# Designing a nanobody against a RovC-like DNA binding domain

The target is the T6SS transcription factor RovC-like DNA binding domain-containing protein from Alphaproteobacteria, possibly just one domain of it.

Target sequence: MEDGHMAKLDPEIADEVSWADEITSYDEDHFITYLRLLDAEAEGADWREVARIVLHRDSDAEPDRARRCWEAHMKRARWMTEHGYRHLLNAARDD

Starting nanobody, numbered sequentially along the chain: QVQLVESGGGSVQAGGSLRLSCAASGVTDGIFLMGWFRQAPGKQREFVAAIWSTYTGTYYADSVKGRFTITRDNAKNTMYLQMDSLKPEDTAVYYCNAVRVSDSGSLEHYWGQGTQVTVSS

Computed backbone of the complex, before any changes:
Amino acid sequence: MEDGHMAKLDPEIADEVSWADEITSYDEDHFITYLRLLDAEAEGADWREVARIVLHRDSDAEPDRARRCWEAHMKRARWMTEHGYRHLLNAARDD
Amino acid sequence: QVQLVESGGGSVQAGGSLRLSCAASGVTDGIFLMGWFRQAPGKQREFVAAIWSTYTGTYYADSVKGRFTITRDNAKNTMYLQMDSLKPEDTAVYYCNAVRVSDSGSLEHYWGQGTQVTVSS
Repeated sequence: MEDGHMAKLDPEIADEVSWADEITSYDEDHFITYLRLLDAEAEGADWREVARIVLHRDSDAEPDRARRCWEAHMKRARWMTEHGYRHLLNAARDD
Repeated sequence: QVQLVESGGGSVQAGGSLRLSCAASGVTDGIFLMGWFRQAPGKQREFVAAIWSTYTGTYYADSVKGRFTITRDNAKNTMYLQMDSLKPEDTAVYYCNAVRVSDSGSLEHYWGQGTQVTVSS
């Protein structure tokens, strides 16, 4: 039953995000992750707590790894708001 | 299911202003992106403006930058388009659009029925 998910609610998180100037398959799986990161940023949440809860990185035990993971995903999430919105809206027309 | 209802269209003289509203009802949890498109007679529908569920991201077509302002009231599930300095070229049917993510992670797209804006010279 679970194999039918398009955007995953709790996908596996990579430490890095491979950069492309278009939406990638990783982005499609992590779109909900990006939304959660953007919501947390808008509320002023502590990055350490966000990394733990959203990215499943122990910011106390591995602060450097957690920080880099958070920064990579935040950078990608912001790119999605600045450049990816047209892809999302245009996909509605393809449907 | 989500229903989108536009309002606020009408006729106005060039240089005037109108404010469009798009109210979302139904299963509105998970709407994260809303936008306005417009279609003039005999032309393809074109993007006007978009706003993310957080207030940090608004985007505009070049033809409307500086004249139109998109805003959102999340408590009311309503998006607004303030249109100032209207030109005859802005005459079109304006459609609101919403993108939602379901509990299963599926992306869903919704369109309103449209509201007419007519700008006379």

Every structure and binding outcome here comes from computation, and nothing has been measured.

## F32L and L107I

The binder's Phe32, in CDR1, rests on the target's Phe31 and Leu35, while its Leu107, in CDR3, also meets Phe31. What happens when both are swapped for other hydrophobic residues?

The pair is predicted to stabilize the complex, and this mutant becomes the template, the best design so far, on which further changes are made. The pose shifts: Leu32 keeps only Phe31, and Ile107 adds the target's Leu88. The hydrophobic fit may be closer, though neither change can be credited alone.

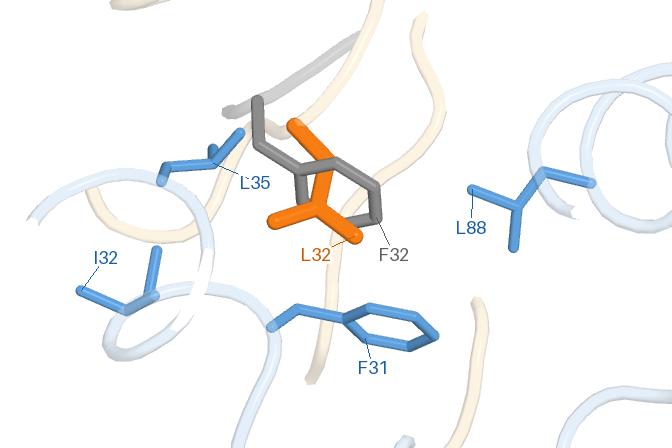
F32L near target Phe31 and Leu35, with the old binder laid onto the new pose, the old side chain gray, the new one orange and target residues blue. In every panel, a dashed line is a polar contact in that particular model; the text goes by what most predictions agree on, which may be fewer bonds.

## Y59F

In CDR2, Tyr59 lies against the target's Thr81 and Tyr85 and hydrogen-bonds to the Thr81 backbone. Does its hydroxyl matter?

Removing it is predicted to destabilize the complex. Phe59 still touches both residues, plus Glu82, but the hydrogen bond is gone, the pose moves, and the binder's Trp52 loses the target's Met80 and Tyr85. The hydroxyl probably helps position CDR2.

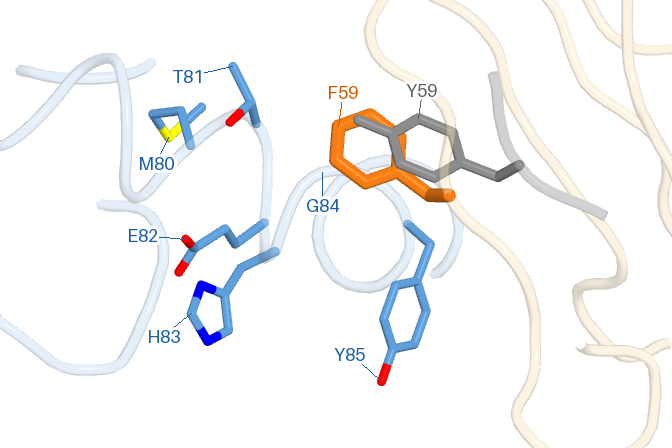
Y59F beside target Thr81, Glu82 and Tyr85.

## L33Y, T54Y and Y59K

The binder's Leu33 sits on the target's Leu88 and Leu89, Thr54 grazes Leu35 and Asp39, and Tyr59 holds Thr81 and Tyr85. How do two new rings and a lysine fare here?

They are predicted to destabilize the complex severely, leaving no reliable pose. Crowding by the tyrosines or loss of the ring at 59 could be responsible.

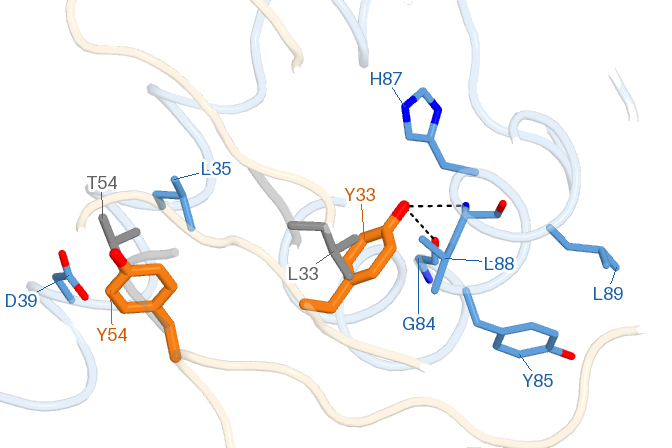
L33Y and T54Y with target Leu35, Asp39, Leu88 and Leu89.

## G30F, W52F and I107L

The binder's Gly30 has no lasting contact, Trp52 spans the target's Leu35, Met80, Thr81, Tyr85 and Leu88, and Ile107 touches Phe31 and Leu88. What follows from adding one ring, shrinking another and restoring Leu107?

This mutant is predicted to destabilize the complex. In a shifted pose, Phe30 reaches the target's Ile32 and Leu107 keeps both partners, but Phe52 retains only Thr81. Losing the broad indole is the likeliest cause, although it is not tested alone.

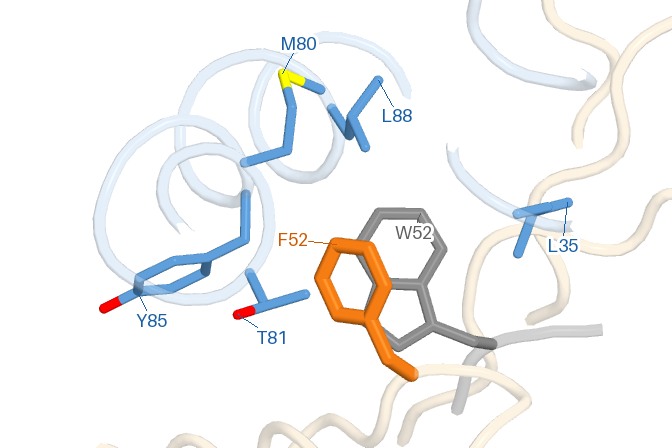
W52F among target Leu35, Met80, Thr81, Tyr85 and Leu88.

## G105L

Gly105 in CDR3 brushes the target's Glu28 and Asp29. What would a leucine do there?

This single change is predicted to destabilize the complex greatly, and no pose can be trusted. The loop may need glycine's small size or its backbone freedom.

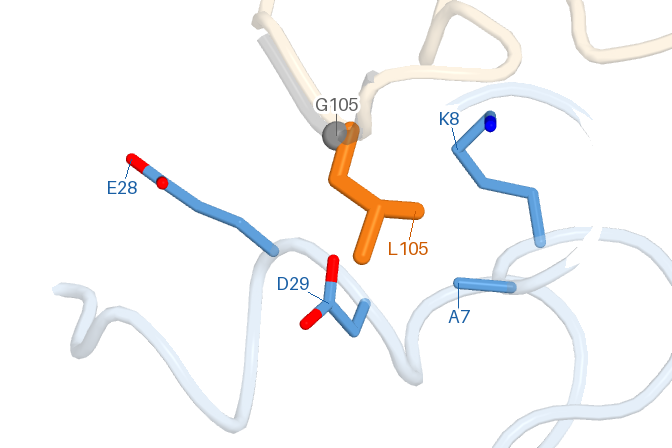
G105L near target Glu28 and Asp29, laid onto the earlier pose.

## L32P, Y55F and D103E

The binder's Leu32 touches the target's Phe31, Tyr55 meets Leu38 and Thr81, and Asp103 skims His5 and Lys8. What comes of changing all three CDRs at once?

Strong destabilization of the complex is predicted, with no dependable pose. Proline could distort CDR1, but the other changes cannot be cleared.

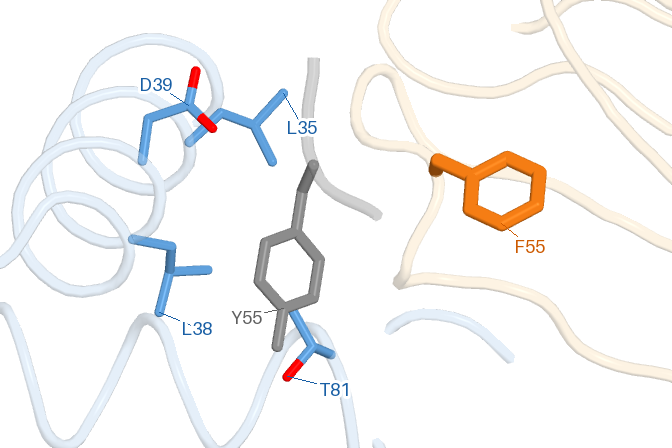
Y55F near target Leu38 and Thr81, laid onto the earlier pose.

## Y59F and S102D

The binder's Tyr59 bonds to the target's Thr81, and Ser102 lies at the edge of Lys8. How does Y59F behave alongside an acid near that lysine?

Together they are predicted to destabilize the complex sharply, and the pose becomes uncertain. Y59F alone costs less, so Asp102 appears to add harm despite the nearby positive charge. The contacts do not say why.

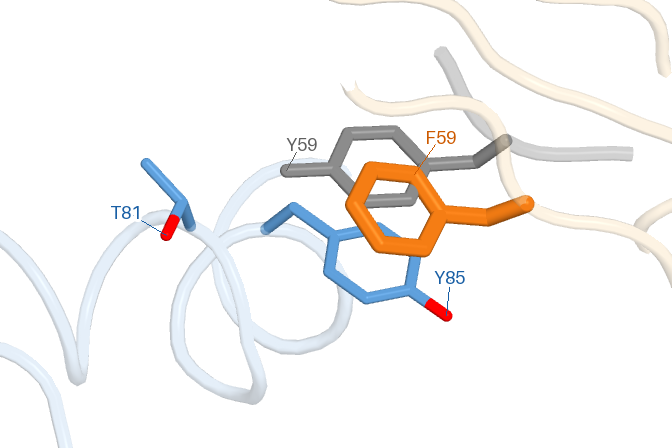
Y59F with target Thr81 and Tyr85.

## Y59M

Can a flexible methionine take the place of the binder's Tyr59 against the target's Thr81 and Tyr85?

The swap is predicted to destabilize the complex heavily, with no convincing pose. Methionine fares worse than phenylalanine, suggesting that the ring matters as well as the hydroxyl.

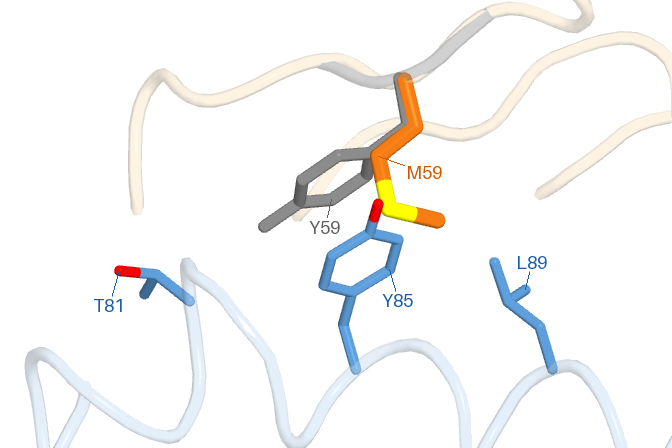
Y59M near target Thr81 and Tyr85, laid onto the earlier pose.

## Y55I

Tyr55 in CDR2 leans on the target's Leu38 and Thr81. What does a smaller, branched side chain do?

Isoleucine is predicted to stabilize the complex and enters the template. It gives up Thr81 and settles against Leu35, Leu38 and Asp39, probably because a compact aliphatic group nests better among these helical leucines. The binder's His109 also gains a hydrogen bond to the target's Ala92 backbone.

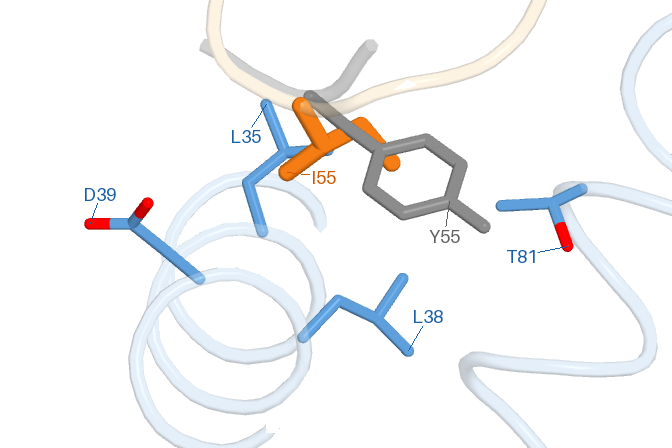
Y55I with target Leu35, Leu38, Asp39 and Thr81.

## V99Q and D103Y

In CDR3, Val99 rests on the target's Leu88 and Asp103 on His5. What if they become an amide and an aromatic?

The combination is predicted to destabilize the complex. Gln99 adds a hydrogen bond to the Leu88 backbone, but Tyr103 only grazes His5 and Lys8. The binder's Ile107 loses Leu88 and His109 loses its bond to Ala92, which may outweigh the gain.

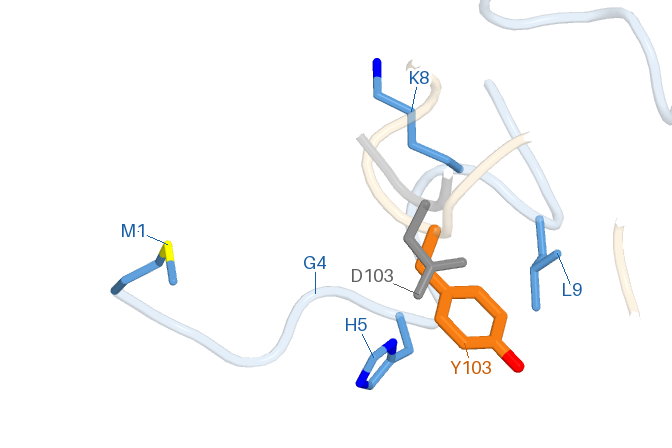
D103Y near target His5 and Lys8.

## L32F and D103Y

The binder's Leu32 contacts the target's Phe31, and Asp103 contacts His5. How does Tyr103 do when the original Phe32 returns?

This mutant is predicted to destabilize the complex drastically and has no credible pose. The earlier contacts offer no explanation.

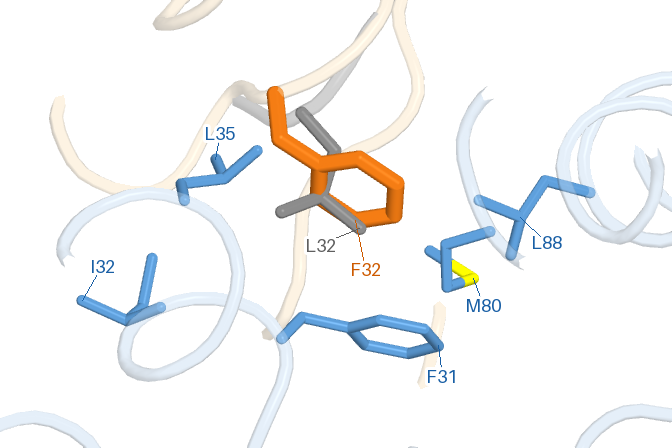
L32F near target Phe31 and Leu35, laid onto the earlier pose.

## G57P and D103Y

Gly57 in CDR2 makes no steady contact, while Asp103 still rests on the target's His5. What happens when proline accompanies Tyr103?

These changes are predicted to stabilize the complex, and both join the template. Pro57 touches the target's Thr81, while Tyr103 lies on Lys8 and forms a backbone-to-backbone hydrogen bond with Met6. Proline may stiffen CDR2 in a useful shape. Given its earlier results, Tyr103 seems to depend on the changes around it.

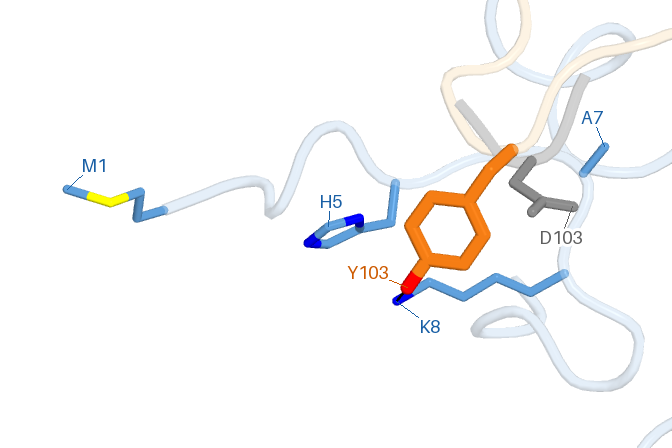
D103Y with target His5, Ala7 and Lys8.

## T28I, V99Q and I107R

The binder's Thr28 has no stable partner, Val99 touches the target's Leu88, and Ile107 touches Phe31 and Leu88. What do an isoleucine, a glutamine and an arginine bring?

The predicted stability of the complex is essentially unchanged, so the template stays. Gln99 bonds to the Leu88 backbone, and Arg107 keeps both hydrophobic partners while forming a salt bridge with the target's Glu28. Ile28 finds nothing, and the binder's Tyr103 loses Lys8, so gains and losses may cancel.

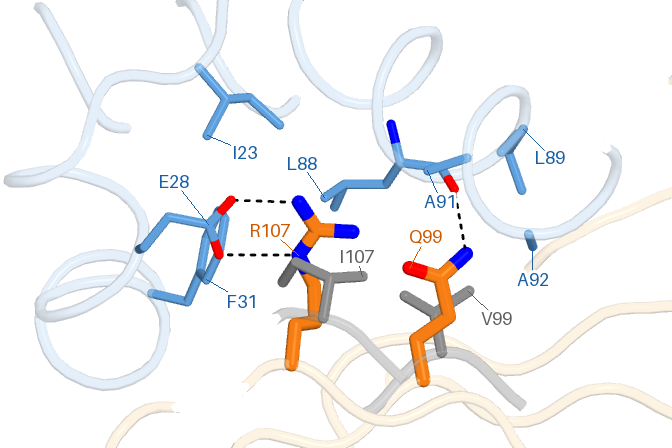
I107R and V99Q with target Glu28, Phe31 and Leu88.

## A50V, P57Q and G105K

The binder's Ala50 meets the target's Leu89, Pro57 meets Thr81, and Gly105 skirts Glu28 and Asp29. What is the effect of enlarging all three?

A large destabilization of the complex is predicted, without a reliable pose. Lysine would seem to suit the two acids, yet the result echoes G105L and fits a need for glycine. The other changes may also contribute.

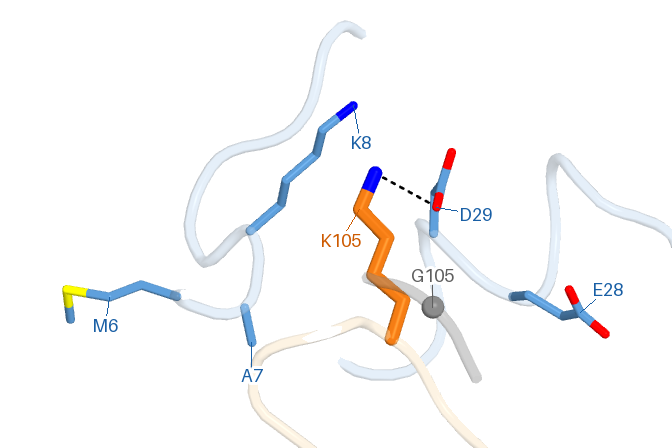
G105K near target Glu28 and Asp29.

## V99Q and S104V

The binder's Val99 lies on the target's Leu88, and Ser104 has no consistent contact. How does Gln99 fare with a valine at 104?

The pair is predicted to destabilize the complex. Gln99 again bonds to the Leu88 backbone, but Val104 hardly reaches Lys8 and Asp29. The binder's Val101 loses the target's Phe31 and Tyr103 loses Lys8, suggesting a disturbed CDR3.

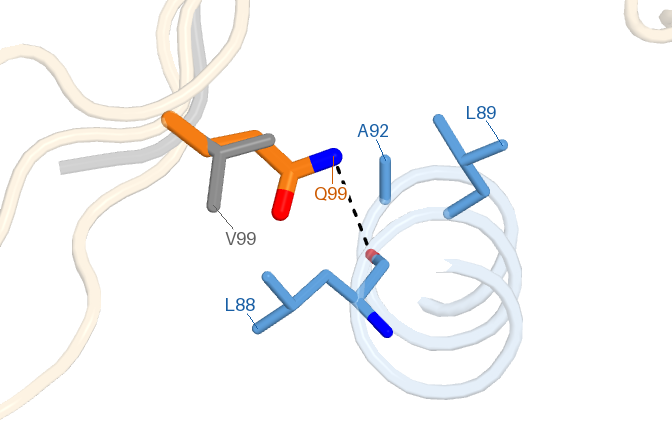
V99Q with target Leu88, Leu89 and Ala92.

## L32F, V99Q and I107R

The binder's Leu32 touches the target's Phe31, Val99 touches Leu88, and Ile107 touches both. What happens when Gln99 and Arg107 arrive with Phe32?

This mutant is predicted to stabilize the complex greatly and becomes the template. Phe32 stays on Phe31, and Gln99 bonds to the Leu88 backbone. Arg107 lies along Phe31 and Leu88 and holds Glu28 through a salt bridge and a backbone hydrogen bond. The framework's Arg45 gains a bond to the target's Arg93 backbone.

Gln99 and Arg107 gave no net gain with Ile28 and Leu32, and Phe32 fared badly in another setting, so the benefit probably belongs to the combination.

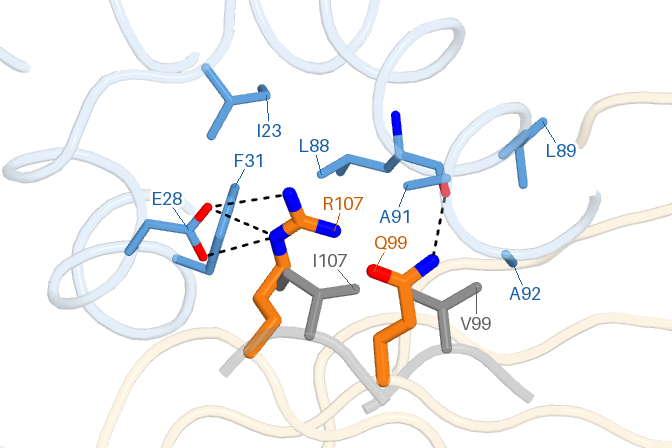
I107R and V99Q beside target Glu28, Phe31 and Leu88.

## Y59T, R100S and Y103V

Besides Tyr59 on the target's Thr81 and Tyr85, the binder now has Arg100 bonded to the His5 backbone and touching Ala7, and Tyr103 on Met6 and Lys8. What do three smaller residues do?

They are predicted to destabilize the complex severely. The pose shifts, and although Thr59 keeps its hydrogen bond and the Tyr85 contact, Ser100 lets go and Val103 only brushes His5 and Met6. Releasing the target's N-terminal segment is a plausible cause, as is losing the ring at 59.

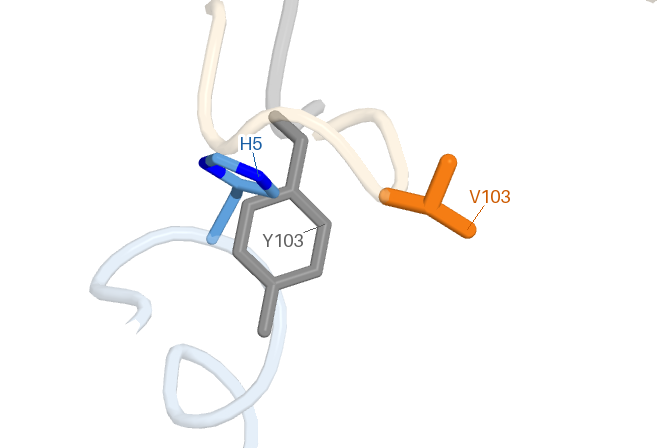
Y103V near target His5, with the old binder laid onto the new pose.

## S102K and S104D

The binder's Ser102 lightly touches the target's Met6, Ala7 and Lys8, and Ser104 has no steady partner. Do charges at these spots make a difference?

They are predicted to destabilize the complex strongly. Neither new residue holds a contact, the pose moves, and the binder's Arg100 loses His5 and Ala7. The serines may support the loop shape that presents their neighbors.

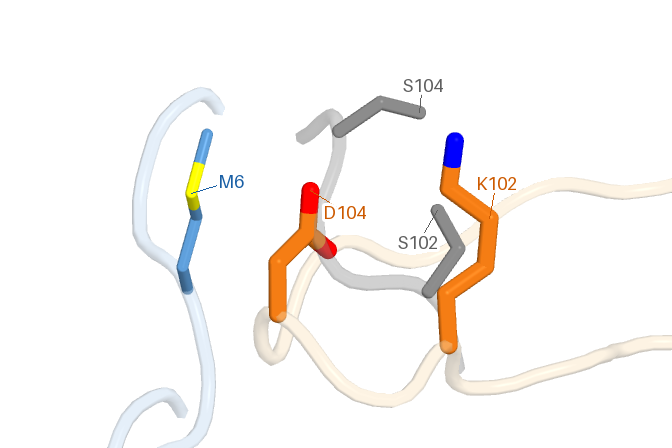
S102K and S104D near target Met6, with the old binder laid onto the new pose.

## What this target wants from a binder

The best design overall is the L32F, V99Q and I107R mutant. It has a confidently modelled interface and is predicted to form a far more stable complex than the starting nanobody. Its net changes are Y55I, G57P, V99Q, D103Y and L107R.

Final sequence: QVQLVESGGGSVQAGGSLRLSCAASGVTDGIFLMGWFRQAPGKQREFVAAIWSTITPTYYADSVKGRFTITRDNAKNTMYLQMDSLKPEDTAVYYCNAQRVSYSGSREHYWGQGTQVTVSS

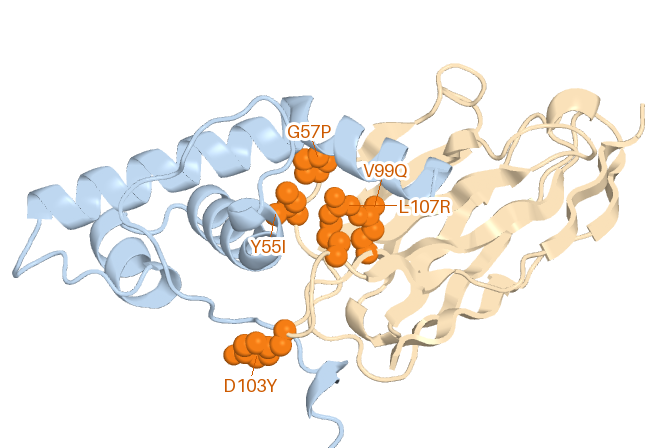
The final complex, with the target pale blue, the binder pale orange and side chains that differ from the start as orange spheres.

The predictions favor hydrophobic cover for the target's helices around Phe31, Leu35, Leu38, Tyr85, Leu88 and Leu89. The binder supplies a broad Trp52, a compact Ile55 and Tyr59 with both ring and hydroxyl, supported by Phe32, Leu33, Phe47 and Ala50. Changes tested alone give the clearest evidence at positions 55 and 59.

Around that core, they favor polar groups with definite partners: Arg107 for the target's Glu28, Gln99 for the Leu88 backbone, and Arg100 and Tyr103 for the segment from His5 to Lys8. Gln99, Tyr103, Arg107 and Pro57 are supported only in combination, and an added hydrogen bond does not by itself ensure a predicted gain.

They disfavor replacing the binder's Tyr59 or Gly105 and, less certainly, shrinking Trp52, trimming Arg100 and Tyr103, or putting charges in place of Ser102 and Ser104.